Designing a minibinder against AroM

The site on the AroM protein poses a problem of mixed chemistry: its helices and loops set greasy side chains beside charged ones. A binder must bury nonpolar surface without leaving charges or backbone groups short of the partners that water would provide. All structures and outcomes here come from comparing computer predictions of the interface, and none is measured.

Target: MTTAAPRPPRVAFVTIGQSPRTDVVPQMMADLGLPADVEEFGILDALSPAEIAALAPAAGEYRFASRLRDGTQAVMGKPVAEAMLARLMASLDDGRFDALVPLCTGTALPPMQTLVLEPQQVVDHLTVALAQGCKRLGIVLPLAAQMSGFHLIRPVPCELRVTHASPYTDTAESDTGRFAQAGAALRGCDLVVMHCMGYTEAMRAMVARHAGAPVLLSNRMVARLLGQVLAGAAA

Starting binder, 74 residues: MSSSLLDAEDFEEIVRRLADRFGLDEKEILLLKAVFKSMLATVSSSSDEEEREKFKEEVEEILRERGIPFDLDE

Each mutant is built on, and compared with, the best design so far. Edits always refer to the binder.

Mutant 1. The starting binder has no reliable placement on AroM, so its contacts are unknown. What does M39E/F55Y, making two helical positions more polar, do? Result: The pair is computed to be unfavorable and is dropped. Placement stays uncertain, so no contact explains why.

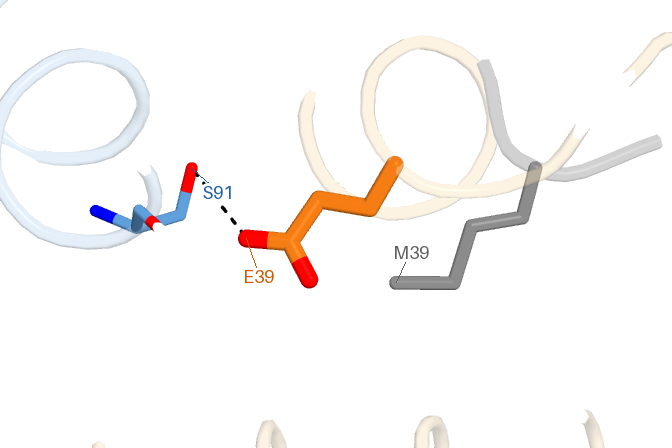
M39E near target Ser91, with the old binder laid onto the new pose; close-ups show old side chains in gray, new ones in orange and target residues in blue. Dashes in these pictures mark polar contacts in a single prediction; the discussion ignores those that don't recur across predictions.

Mutant 2. How does D7S/L63M, changing a loop aspartate and a third-helix leucine with no known partners, fare? Result: No real change is predicted. The binder still lacks a dependable pose, and neither edit is kept.

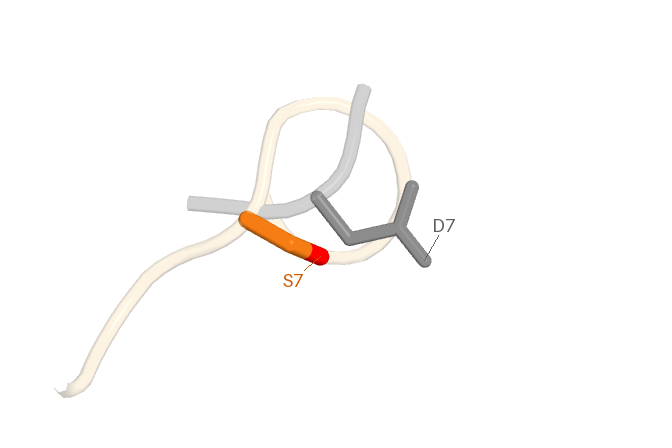
D7S, with no target residue close enough to draw.

Mutant 3. Lys33, in the binder's second helix, likewise has no known partner. What follows from K33R/L63M? Result: This is expected to help, and both edits are kept. A pose emerges in which Arg33 lies against target Glu51 and forms a salt bridge, while Met63 makes no lasting contact. Arginine's broad charged tip suits a carboxylate and may anchor the helix, though K33R is never tested alone.

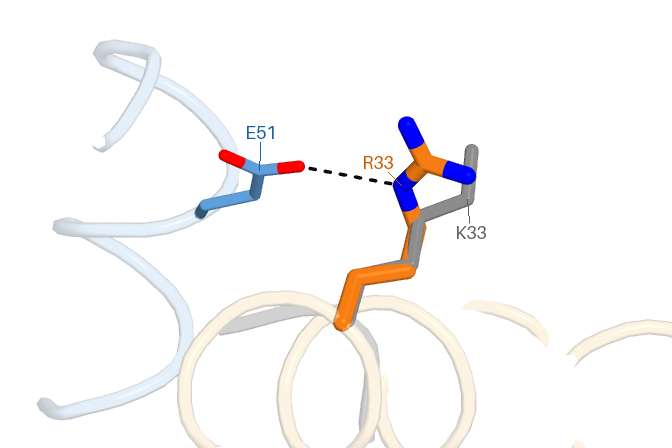
K33R with target Glu51.

Mutant 4. Binder Lys27 grazes target Ala54, while binder Lys54 has no regular partner. What does removing both charges with K27Q/K54Q do? Result: The pair is computed to be favorable and carries forward. Gln27 still grazes Ala54, and Gln54 brushes target Arg87, where a neutral side chain may avoid repulsion. Binder Ser38 and Thr42 gain packing on target Met84 and Arg87, although binder Ala34 leaves target Leu47 and binder Glu51 loses its salt bridge to Arg87.

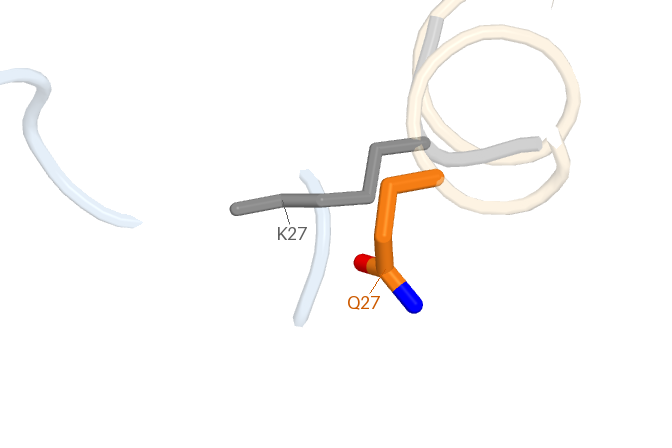
K27Q, with no target residue within drawing range.

Mutant 5. Binder Leu31 skims target Ala54 and Leu55, and binder Val35 rests on target Met84. Binder Arg66 hydrogen-bonds to the target backbone at residues 54–56 and pairs with target Glu61. How does L31I/V35M/R66F fare? Result: It is predicted to be very harmful and is discarded. No reliable pose remains. Phenylalanine cannot make arginine's polar bonds, a plausible cause, but any of the three edits could contribute.

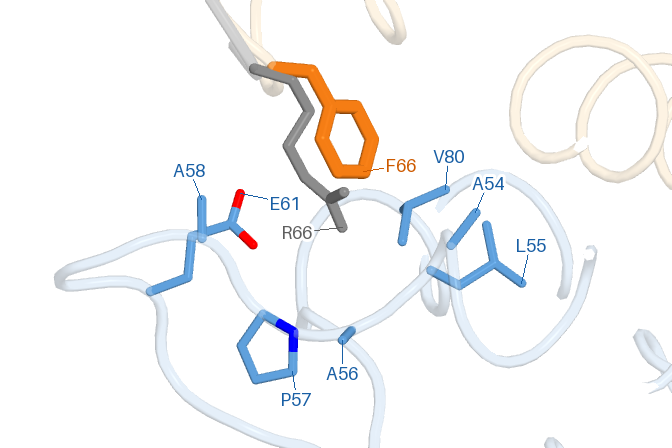
R66F laid onto the earlier design's pose, with target Ala54 through Ala58, Glu61 and Val80.

Mutant 6. Binder Gln54 brushes target Arg87, and binder Ile62 sits against target Val80. What happens with Q54R/I62R? Result: Expected to hurt badly, the pair is dropped. The placement becomes uncertain. One new positive charge would approach Arg87 and the other a nonpolar patch, and either could be costly.

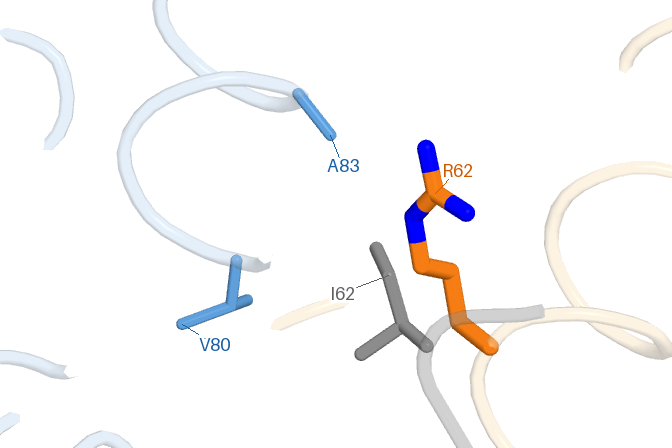
I62R with target Val80 and Ala83.

Mutant 7. Binder Ser2, in a loop, has no steady partner, and binder Phe55 only just reaches target Arg87. What is the effect of S2F/F55I? Result: The edits are predicted to be helpful, and both stay. Phe2 finds no partner, but Ile55 packs against Arg87, and binder Glu51 regains its salt bridge there. The smaller side chain may fit better along arginine's hydrocarbon stem.

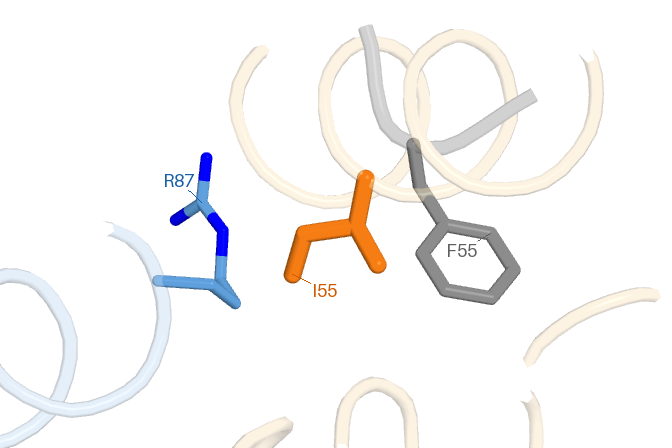
F55I with target Arg87.

Mutant 8. Binder Leu30 covers target Ala50, while binder Arg66 bonds to target Glu61 and the backbone of Ala54 and Ala56. What does L30R/R66F do? Result: It is computed to be strongly unfavorable and is set aside, with no trustworthy pose. Both mutants carrying R66F lose their placement, suggesting that Arg66 matters, though a charge against Ala50 could also be damaging.

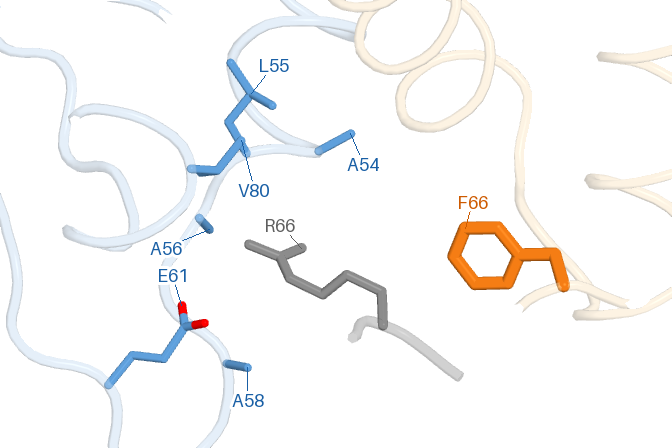
R66F laid onto the earlier design's pose, with target Ala54, Leu55, Ala56, Ala58, Glu61 and Val80.

Mutant 9. Binder Leu31 lightly touches target Ala54 and Leu55, and binder Ile55 lies along target Arg87. How does trimming both with L31A/I55V turn out? Result: This is expected to hurt greatly and is not kept. Val55 still meets Arg87, but Ala31 grazes only Ala54. Binder Arg66 gains packing on target Leu55 and loses its salt bridge to target Glu61, so the smaller side chains may let the interface shift.

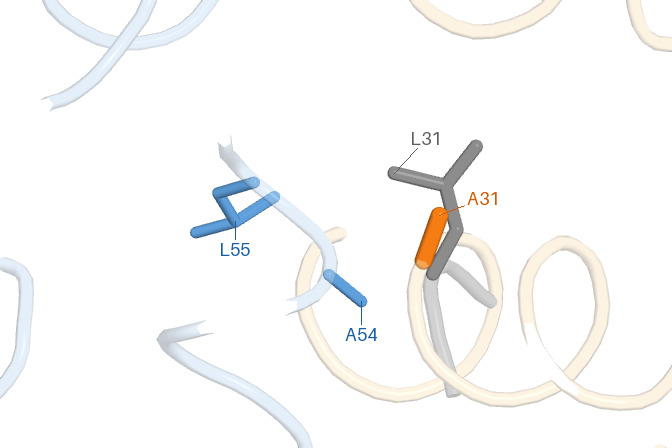
L31A with target Ala54 and Leu55.

Mutant 10. Binder Val35 now only brushes target Met84, and binder Ile62 covers target Val80 and Ala83. What comes of V35I/I62V? Result: The swap is predicted to be harmful and is dropped. Ile35 merely grazes Val80, while Val62 keeps Val80 but loses Ala83. Thinner coverage of this nonpolar patch is a likely cause.

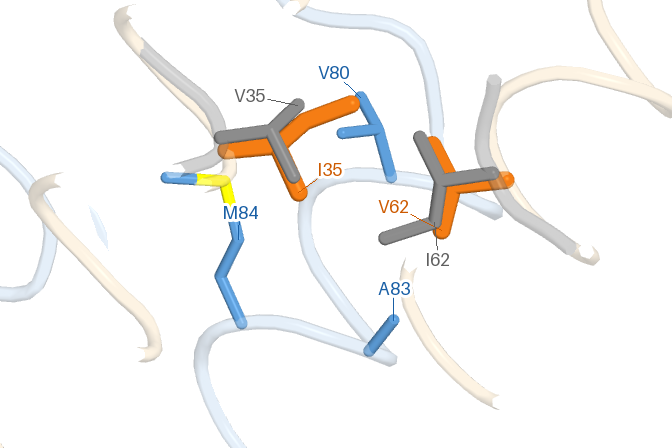
I62V and V35I with target Val80, Ala83 and Met84.

Mutant 11. Neither Ile29, in the binder's second helix, nor Leu72, in its tail, consistently touches AroM. What does I29T/L72F do? Result: Computed to be favorable, both edits are retained. Neither new residue has a steady target partner, so the effect seems indirect. Binder Lys37 and Met39 gain packing on target Ala46 and Met84, while binder Ser38 leaves Met84 and binder Arg66 loses its bond to target Ala54.

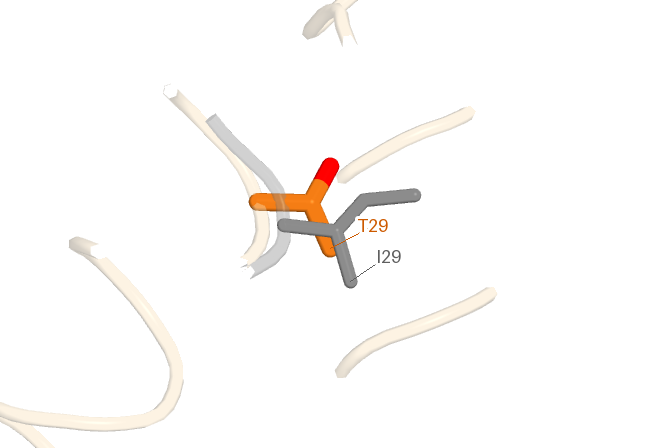
I29T, with no target residue near enough to show.

Mutant 12. Phe11, in the binder's first helix, has no lasting target contact, and binder Leu31 skims target Ala54 and Leu55. How does F11L/L31V fare? Result: The pair is predicted to be very harmful and is discarded. Leu11 remains without a partner, and Val31 presses on Ala54 but misses Leu55. Binder Lys37 leaves target Ala46, yet binder Val35, Ser38 and Arg66 gain contacts, so the interface does not readily explain the large drop.

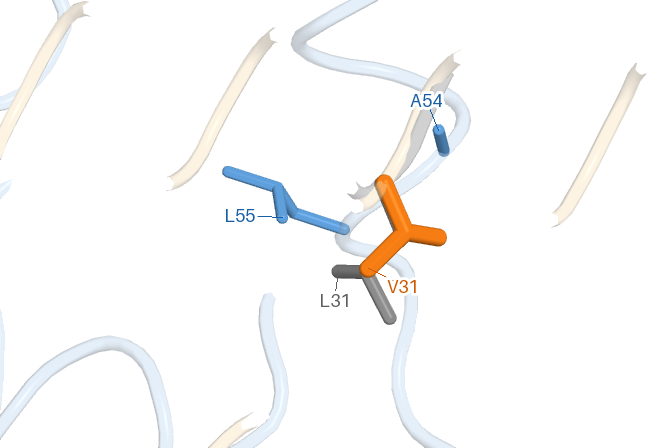
L31V with target Ala54 and Leu55.

Mutant 13. Binder Asp7 and Ser45 have no regular partners, while binder Thr42 rests on target Leu88 and Ser91. What follows from D7S/T42A/S45Y? Result: The trio is expected to help and carries forward. Ser7 makes no steady contact, and Ala42 fits against target Arg87 and Leu88. Tyr45 lies on target Phe41, Leu88 and Leu92, with a backbone hydrogen bond to target Arg96. Binder Val43 gains Arg87, and binder Ser46 and Glu51 engage Ser91. An aromatic ring suits this greasy patch, but its share of the gain is not isolated.

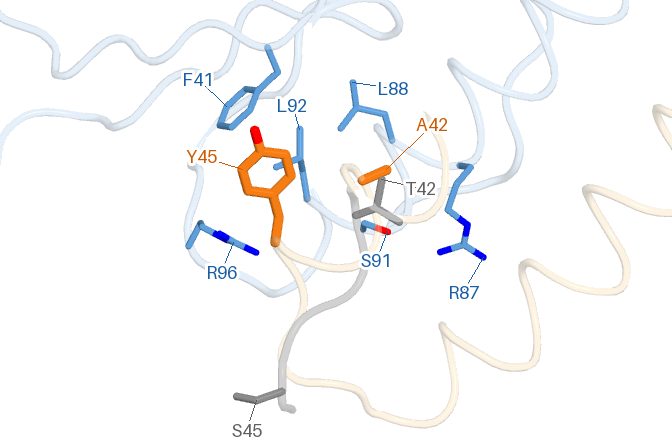
T42A and S45Y with target Phe41, Arg87, Leu88, Ser91, Leu92 and Arg96.

Mutant 14. Binder Leu18 has no steady target contact, and binder Ala41 grazes target Ala46. What does L18V/A41S change? Result: The pair is predicted to be harmless but no improvement, and is not kept. Val18 gains no partner, and Ser41 still grazes Ala46. Added packing by binder Leu31 and Ser38 may offset binder Met39 leaving target Ala83.

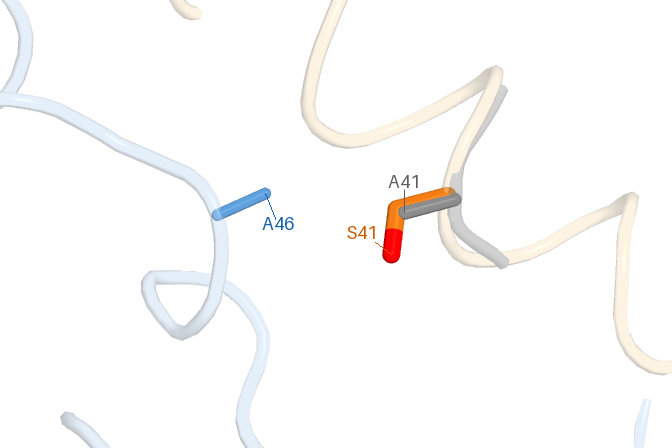
A41S with target Ala46.

Mutant 15. Binder Leu31 skims target Ala54 and Leu55, while binder Glu51 pairs with target Arg87 and hydrogen-bonds to target Ser91. What is the effect of L31V/E51I? Result: It is computed to be highly unfavorable and is dropped. Val31 packs against Ala54, and Ile51 only brushes target Ala90. Binder Ala42 gains a backbone bond to Ser91, but binder Arg66 loses its salt bridge and binder Met39 leaves target Ala83. Lost polar bonds probably matter, although L31V also appears in unfavorable mutant 12.

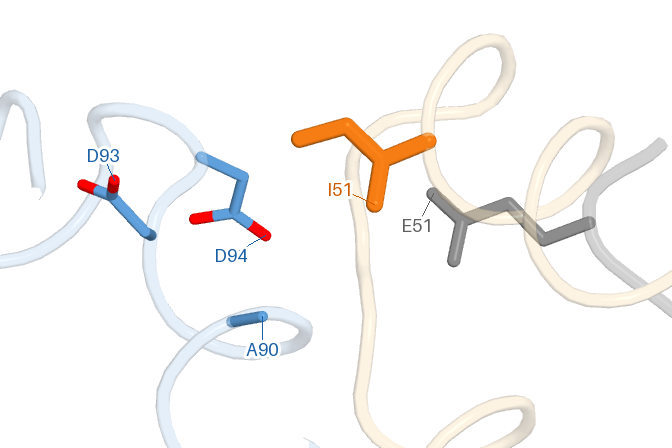
E51I with target Ala90, Asp93 and Asp94, the old binder laid onto the new pose.

Mutant 16. Binder Ala41 grazes target Ala46, and binder Glu49 has no regular partner. How does A41S/E49N fare? Result: It is expected to make little difference and is not adopted. Binder Lys37 loses packing on target Glu51, but Ser41 and Asn49 keep their predecessors' marginal roles, which may explain the tolerance.

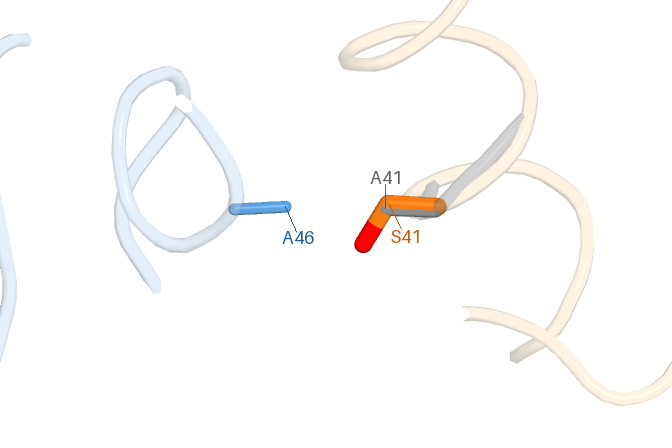
A41S beside target Ala46.

The best design overall is mutant 13, predicted to be far better than the start and confidently placed. It carries S2F/D7S/K27Q/I29T/K33R/T42A/S45Y/K54Q/F55I/L63M/L72F.

Final binder: MFSSLLSAEDFEEIVRRLADRFGLDEQETLLLRAVFKSMLAAVSYSSDEEEREQIKEEVEEIMRERGIPFDFDE

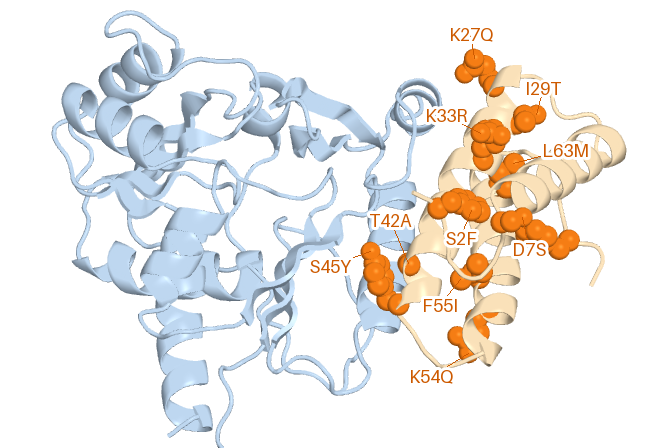
The final complex, with the target in pale blue, the binder in pale orange and side chains that differ from the start as orange spheres.

What does AroM want from a binder? The predictions favor complementary charges: binder Arg33 and Lys37 at target Glu51, and binder Arg66 at target Glu61 and the Ala56 backbone. Target Arg87 is best surrounded, with salt bridges from binder Glu51 and Glu58, a hydrogen bond from Gln54, and nonpolar packing from Met39, Ala42, Val43 and Ile55.

On the greasy patches, the predictions favor binder Leu30 over target Ala50, binder Ile62 over target Val80 and Ala83, and an aromatic ring at binder position 45 over target Phe41, Leu88 and Leu92. They also favor keeping binder Leu31, since every mutant replacing it fares much worse despite its light contacts. They disfavor charges on those patches, a positive neighbor for target Arg87, shorter side chains at binder positions 55 and 62, and nonpolar replacements for binder Glu51 or Arg66. Because every edit is tested in combination, these preferences remain inferences.